The binder covered a patch of rat retinol-binding protein 2 made up of a helix and nearby loops, where hydrophobic side chains lay beside positively charged ones. All structures and effects here came from computed assessments of the interface, not from experiments.

Target sequence: TKDQNGTWEMESNENFEGYMKALDIDFATRKIAVRLTQTKIIVQDGDNFKTKTNSTFRNYDLDFTVGVEFDEHTKGLDGRNVKTLVTWEGNTLVCVQKGEKENRGWKQWVEGDKLYLELTCGDQVCRQVFKKK

Starting design, a 93-residue minibinder: AKLTKLGLSKNFTAFILRYKKSTIVLVILRDKDNLLHVVLSGDDGSEIEIVPDAGKSEITYDVDYEATDDYLTLKAIVYYDGKSVKMEMKQRQ

Predicted starting complex, target first:
């Protein structure tokens, strides 16, 4: 299904530290952030997405329309400016974030009551699983 | 030595200790099962995680400075009464 609406609570977070290292996140921030669970709130109307990713440490809001490239400032993470394009591949959102870092992006899809997010930067892949609240 | 405390929530506290060229992070968190975790991480790649019993726990954490025979030893004394936590950090020299 392409329907990703809901409130999703993090269940696992594999190699988030490797992903953060690839983004040059400082040591102290990485060691704090790796221990936090995140909540993802997705409001979707067709190809229009309004998303919030929240933790007790930092929050990050990201709104986009599939197929429409936009300028993204990654304030809640590495603070970079990237050109971001999200497209559909089947029922999977596929995001490319063009900027300083190579092979940066993410893939997001739903299976049953689970939301899967795969974050990529360079040779690092972080795999996150969320459960529908 | 510079110690920064970050009280992020009642269930998540972090301490950042900067000493010379080293950074040590201490995280105290309560998981969804109300179990307390204490994690010490050094920028030398070392890490210790414990789940202390209620009462007083003493945690000793060593950091090897610059491959010399010098060590930083930290003592973290964690007071946990089953509901809340207090912590003291002492540097041994």
């Amino acid at each position: 299904t392409k329907d990703q609406n809901g409130t999703w609570e993090m269940e696992s977070n594999e190699n988030f530290e490797g992903y953060m290292k690839a983004l040059d996140i400082d040591f102290a921030t990485r060691k704090i952030a790796v221990r936090l669970t995140q909540t993802k709130i997705i409001v979707q109307d067709g190809d229009n997405f309004k998303t919030k990713t929240n933790s007790t440490f930092r929050n990050y809001d990201l709104d986009f329309t599939v197929g429409v490239e936009f300028d993204e400032h990654t304030k809640g993470l590495d603070g970079r400016n990237v050109k971001t394009l999200v497209t559909w591949e089947g029922n999977t959102l596929v995001c490319v974030q063009k900027g300083e870092k190579e092979n940066r992006g993410w893939k997001q899809w739903v299976e049953g009551d689970k939301l899967y997010l795969e974050l990529t930067c360079g040779d690092q892949v972080c795999r996150q699983v969320f459960k529908k609240k | 030595a510079k110690l920064t405390k970050l009280g992020l929530s009642k269930n998540f506290t972090a301490f950042i200790l900067r000493y010379k060229k080293s950074t040590i992070v201490l995280v105290i968190l309560r998981d969804k099962d109300n179990l307390l975790h204490v994690v010490l991480s050094g920028d030398d790649g070392s890490e210790i995680e414990i789940v202390p019993d209620a009462g007083k726990s003493e945690i000793t954490y060593d950091v090897d400075y610059e491959a010399t025979d010098d060590y930083l030893t930290l003592k973290a004394i964690v007071y946990y009464d089953g509901k809340s936590v207090k912590m003291e950090m002492k540097q041994r020299q």

The binder faced this patch with its strands. Its Ala14, Ile16, Thr23, Val25 and loop residue Asp43 together covered target Phe27, Ala28 and Ile32. Binder Phe12 lay against target Ile32, Arg35 and Leu36, and binder Leu8 reached target Phe57. Binder Glu47 formed salt bridges with target Lys31 and Arg35, and binder Glu49 also paired with that arginine.

The first candidate combined Ala14Met and Glu49Asn, and was predicted to be a far weaker binder than the starting design. No reliable bound arrangement emerged, so its contacts could not be read. Methionine may have been too large for the space between strand 2 and target Ile32, while asparagine on strand 5 lacked the charge that had paired with target Arg35. Either mutation could have been responsible. The starting design remained the template, the best design so far on which each new candidate was built.

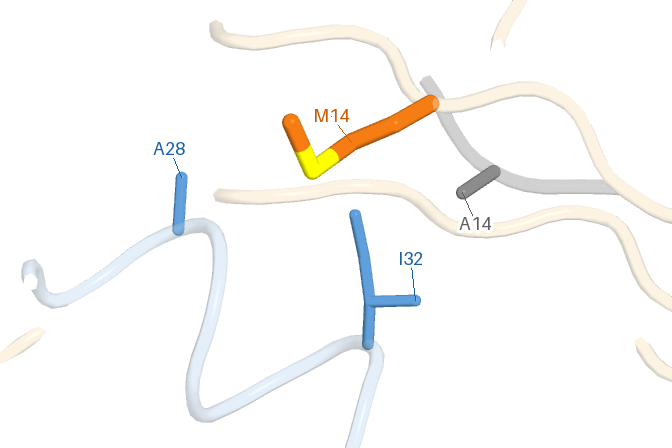
Close-up of Ala14Met near target Ala28 and Ile32, with the old side chain gray, the new one orange and target residues blue. Here and below, any dashes link polar atoms that lie close in one sampled model; some don't hold up in repeat predictions, and the text doesn't count them.

After Val27Asn and Glu58Pro, modelled binding improved. On strand 3, binder Val27 had rested against target Arg35. Asparagine kept that contact and added a hydrogen bond to the backbone of target Lys31. Binder position 58, in a loop, made no lasting target contact as either residue, though proline can stiffen a loop. The hydrogen bond was a plausible source of the gain, but the mutations were not tested apart. Both entered the template.

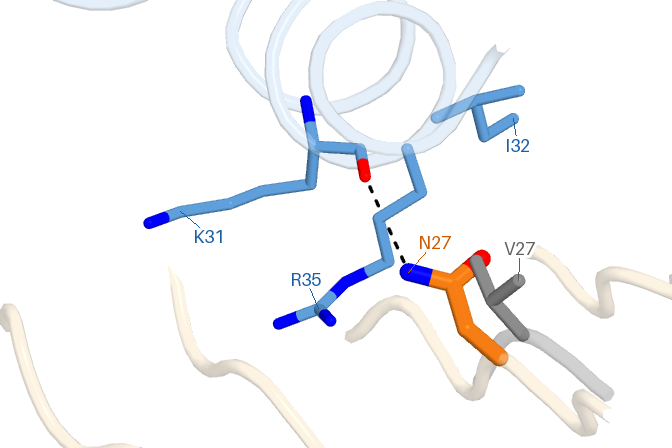
Close-up of Val27Asn with target Lys31, Ile32 and Arg35.

Next came Arg18Glu, and the predicted call was no real change in binding. The arginine, on strand 2, had only grazed target Asp26 and Ala28, and glutamate made no persistent contact. Binder Asn27 also lost its packing against target Arg35. Tolerance of a charge reversal suggested that position 18 contributed little. The template kept arginine.

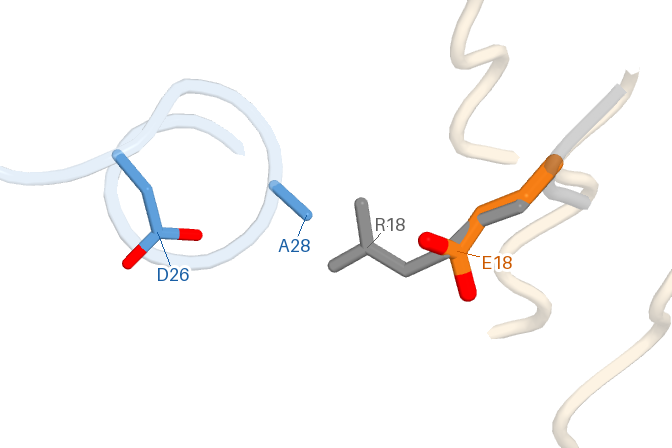
Close-up of Arg18Glu with target Asp26 and Ala28.

Variant Asn27Asp behaved in the model as a compromised binder. Aspartate formed a salt bridge with target Arg35, but the hydrogen bond to the backbone of target Lys31 disappeared, as did the salt bridge from binder Glu47 to that lysine. An asparagine side chain can donate a hydrogen bond to a backbone carbonyl, whereas a charged aspartate cannot. Another acid near an arginine already served by glutamates apparently did not repay the loss, and Asn27 stayed.

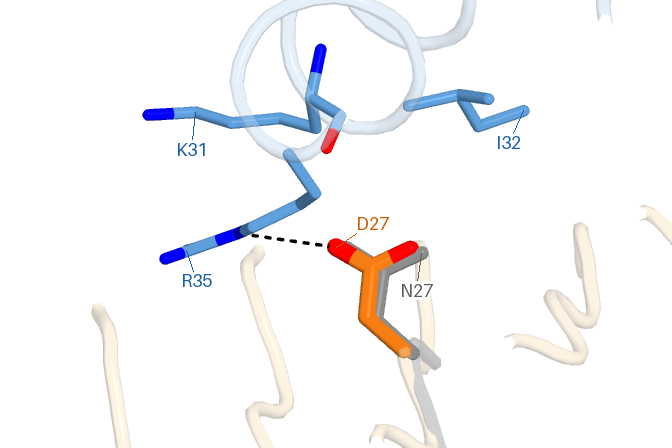
Close-up of Asn27Asp with target Lys31, Ile32 and Arg35.

From what the model said, Asp43Ile likely diminished binding. Both side chains lay against target Phe27 from a binder loop, but with isoleucine, binder Glu47 lost its salt bridge to target Arg35. A hydrophobic partner for the aromatic ring was evidently not enough, and the beta-branched side chain may have suited the loop poorly. The mutation was dropped.

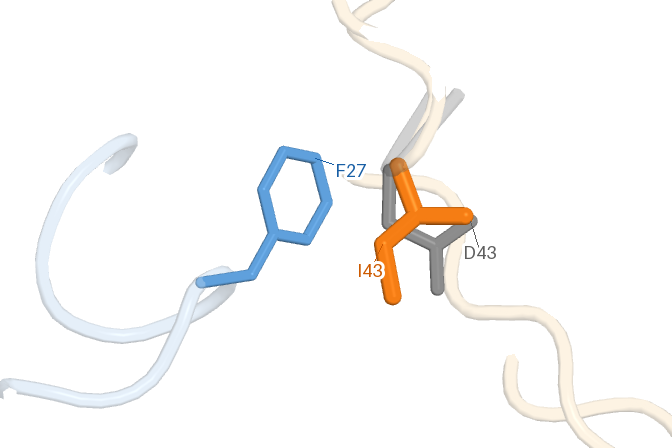
Close-up of Asp43Ile with target Phe27.

In the Asp43Tyr variant, predicted recognition of the target was better. Tyrosine also met target Phe27, possibly with favorable packing between the rings. Elsewhere, binder Phe12 lost contact with target Ile32, binder Leu29 with target Arg35, and binder Glu47 its salt bridge with target Lys31, so the contacts did not readily explain the gain. Tyr43 joined the template.

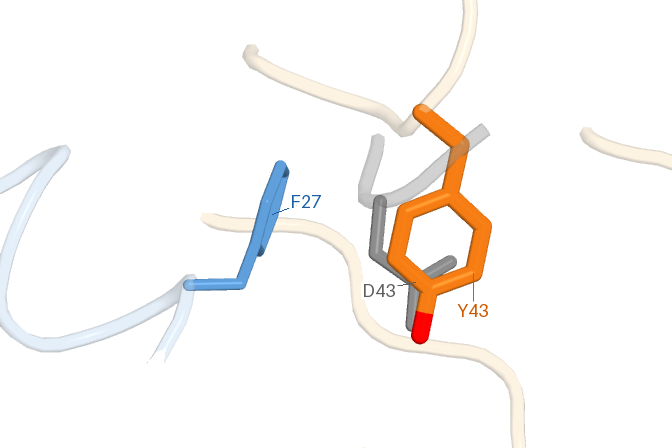
Close-up of Asp43Tyr with target Phe27.

As a variant of that template, Leu8His with Gly42Phe was a far weaker binder by prediction, and the model could not place it on the target with confidence. On strand 1, Leu8 had given target Phe57 a hydrophobic partner, a role the more polar histidine might fill badly. On strand 4, Gly42 had just brushed target Phe27, and a bulky ring there could have clashed or distorted the fold. The effects could not be separated, and neither mutation was kept.

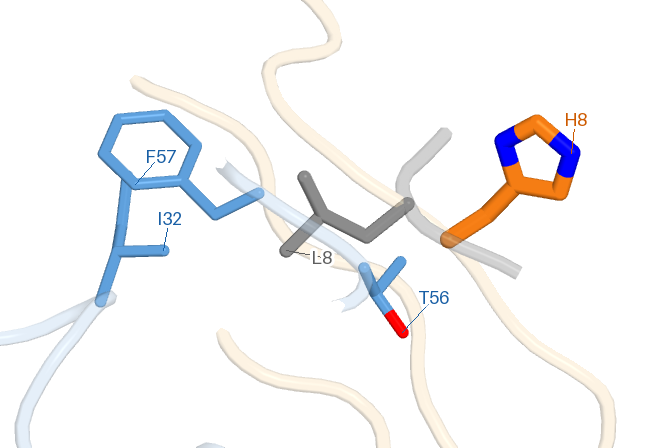
Close-up of Leu8His with target Ile32, Thr56 and Phe57.

After Ser9Thr, computed binding deteriorated sharply. Serine on strand 1 had scarcely reached target Thr56, whereas threonine packed against it. Binder Leu6 also gained contact with target Phe57, and binder Leu8 with target Ile32 and Leu36. These added contacts did not explain so large a loss, although the extra methyl group may have shifted how the strand sat. Ser9 was retained.

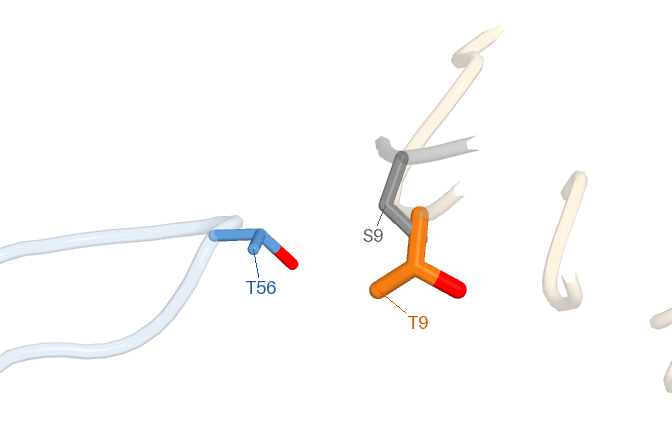
Close-up of Ser9Thr with target Thr56.

For Lys56Asn, the predicted call was slightly enhanced binding. This binder loop position had no stable target contact before or after. However, binder Leu29 regained its packing against target Arg35, and binder Glu47 gained salt bridges to target Lys31 and Arg35. Any benefit was presumably indirect, perhaps through loop shape or less positive charge on a binder facing a basic patch. Asn56 was carried forward.

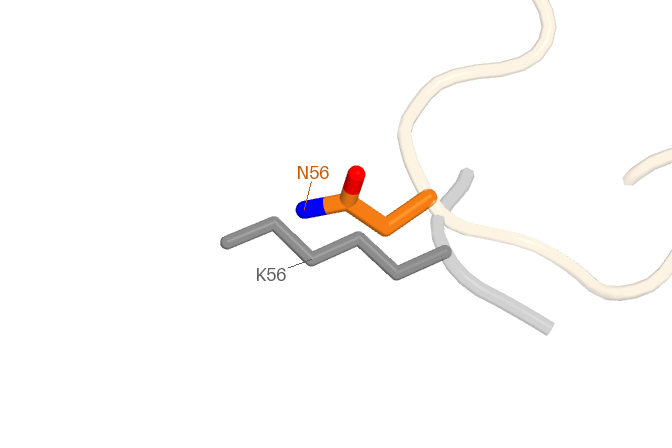
Close-up of Lys56Asn, with no target residue near enough to be drawn.

Variant Phe12Trp behaved as a poorer binder in the calculations. Phenylalanine on strand 2 had contacted target Arg35 and Leu36, and tryptophan reached target Ile32 as well. Binder Leu8 gained packing against target Ile32, and binder Asn27 against target Arg35. Yet that arginine lost its contact with binder Leu29 and its salt bridges to binder Glu47 and Glu49. The larger ring seemed to disturb the arginine's surroundings, and the template kept Phe12.

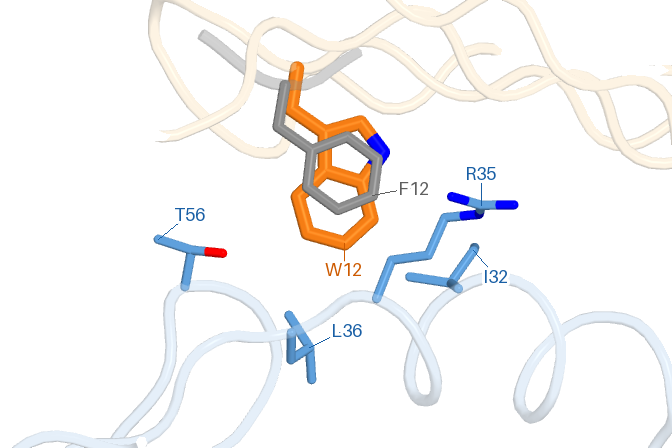
Close-up of Phe12Trp with target Ile32, Arg35, Leu36 and Thr56.

According to the model, Tyr43Asn likely enhanced binding a little. Asparagine lay against target Phe27 as tyrosine had, and no other contact changed to account for the gain. An aromatic ring therefore appeared unnecessary at this loop position, and asparagine may simply have fitted the backbone comfortably. Asn43 replaced tyrosine in the template.

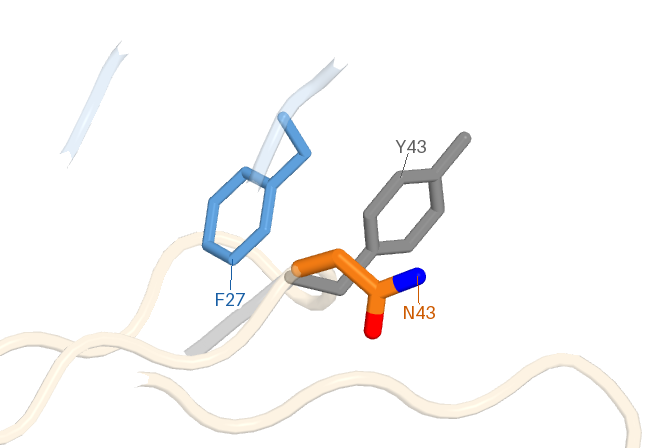
Close-up of Tyr43Asn with target Phe27.

In the Gln91Leu variant, modelled recognition of the target was essentially unchanged. Neither side chain, on strand 8, engaged the target consistently. A salt bridge that the template had by then formed between binder Arg18 and target Asp26 was lost, as was the packing of binder Val39 against target Arg35, without apparent cost. The mutation was not adopted.

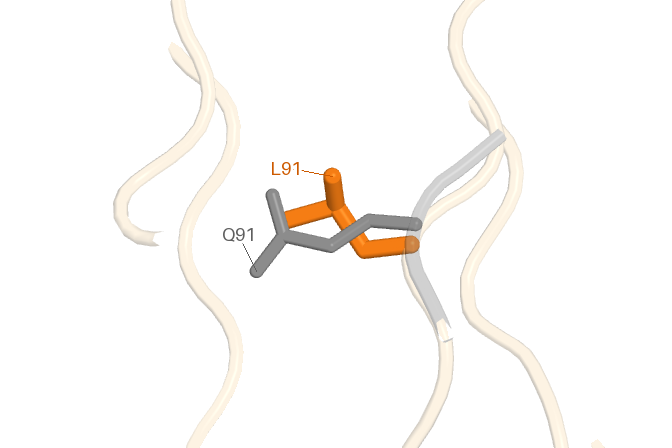
Close-up of Gln91Leu, with no target residue near enough to be drawn.

The Thr23Val candidate was predicted to bind about as well as the template. Valine has nearly the shape of threonine, with a methyl in place of the hydroxyl, and it preserved the contact from strand 3 to target Phe27. Binder Leu8 gained packing against target Thr56. Shape seemed to matter more than polarity at position 23, and threonine stayed.

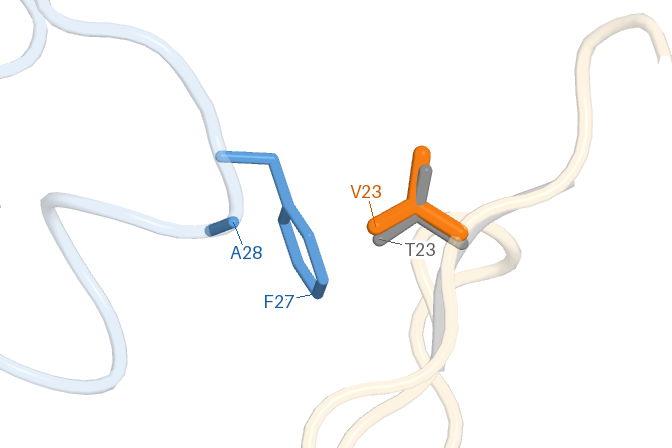
Close-up of Thr23Val with target Phe27 and Ala28.

After Asn43Asp, which restored the starting residue, expected binding remained comparable. The loop still touched target Phe27, and binder Leu8 again picked up packing against target Thr56. The tie was notable because tyrosine had beaten aspartate, and asparagine had edged out tyrosine. The contacts did not resolve this, though the template had acquired Lys56Asn along the way and the preference may have depended on that background. Asn43 was kept.

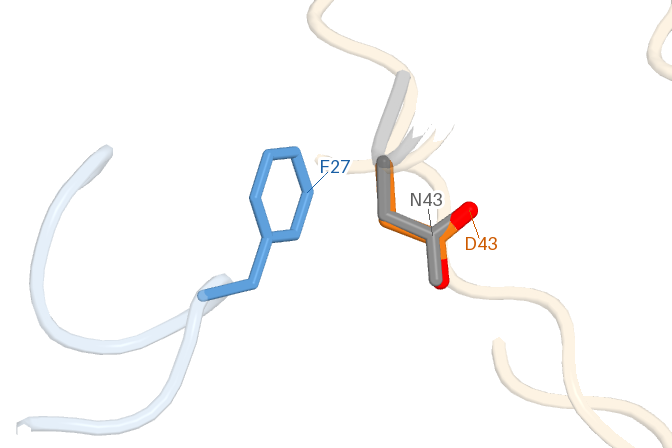
Close-up of Asn43Asp with target Phe27.

The best design overall carried Val27Asn, Asp43Asn, Lys56Asn and Glu58Pro. It was predicted to bind far better than the starting design, with a confidently modelled interface.

Final sequence: AKLTKLGLSKNFTAFILRYKKSTIVLNILRDKDNLLHVVLSGNDGSEIEIVPDAGNSPITYDVDYEATDDYLTLKAIVYYDGKSVKMEMKQRQ

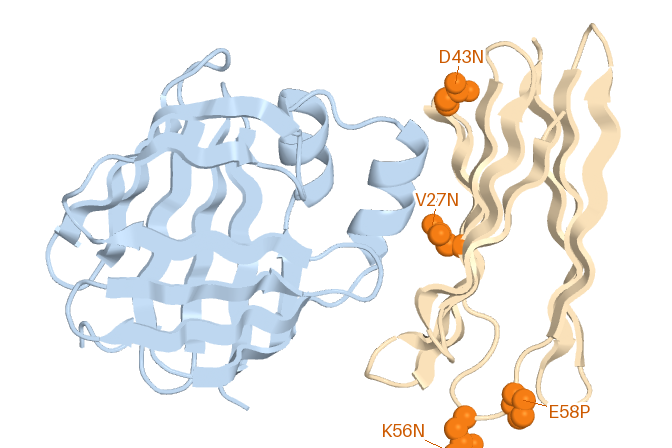
The whole final complex, with the target pale blue, the binder pale orange and side chains that differ from the start as orange spheres.

For this target, the predictions favored a largely hydrophobic strand face of moderate bulk. Binder Ala14, Ile16 and Val25 covered the target helix around Ala28 and Ile32, and binder Phe12 met target Arg35 and Leu36. Binder Leu8 lay against target Phe57 and made a backbone hydrogen bond to target Thr56. The favored polar arrangement had a neutral amide at binder position 27, bonded to the backbone of target Lys31, with binder Glu47 and Glu49 paired to target Lys31 and Arg35 respectively. Beside target Phe27, binder position 23 accepted threonine or valine, and position 43 accepted asparagine, aspartate or tyrosine.

The predictions disfavored threonine at binder position 9, tryptophan at 12, aspartate at 27 and isoleucine at 43. They also strongly disfavored Ala14Met with Glu49Asn and Leu8His with Gly42Phe, judged only as pairs. Extra contact alone was a poor guide to predicted binding, and a small polar side chain able to reach the target backbone belonged to a better design than either enlargement tested alone on the first two strands.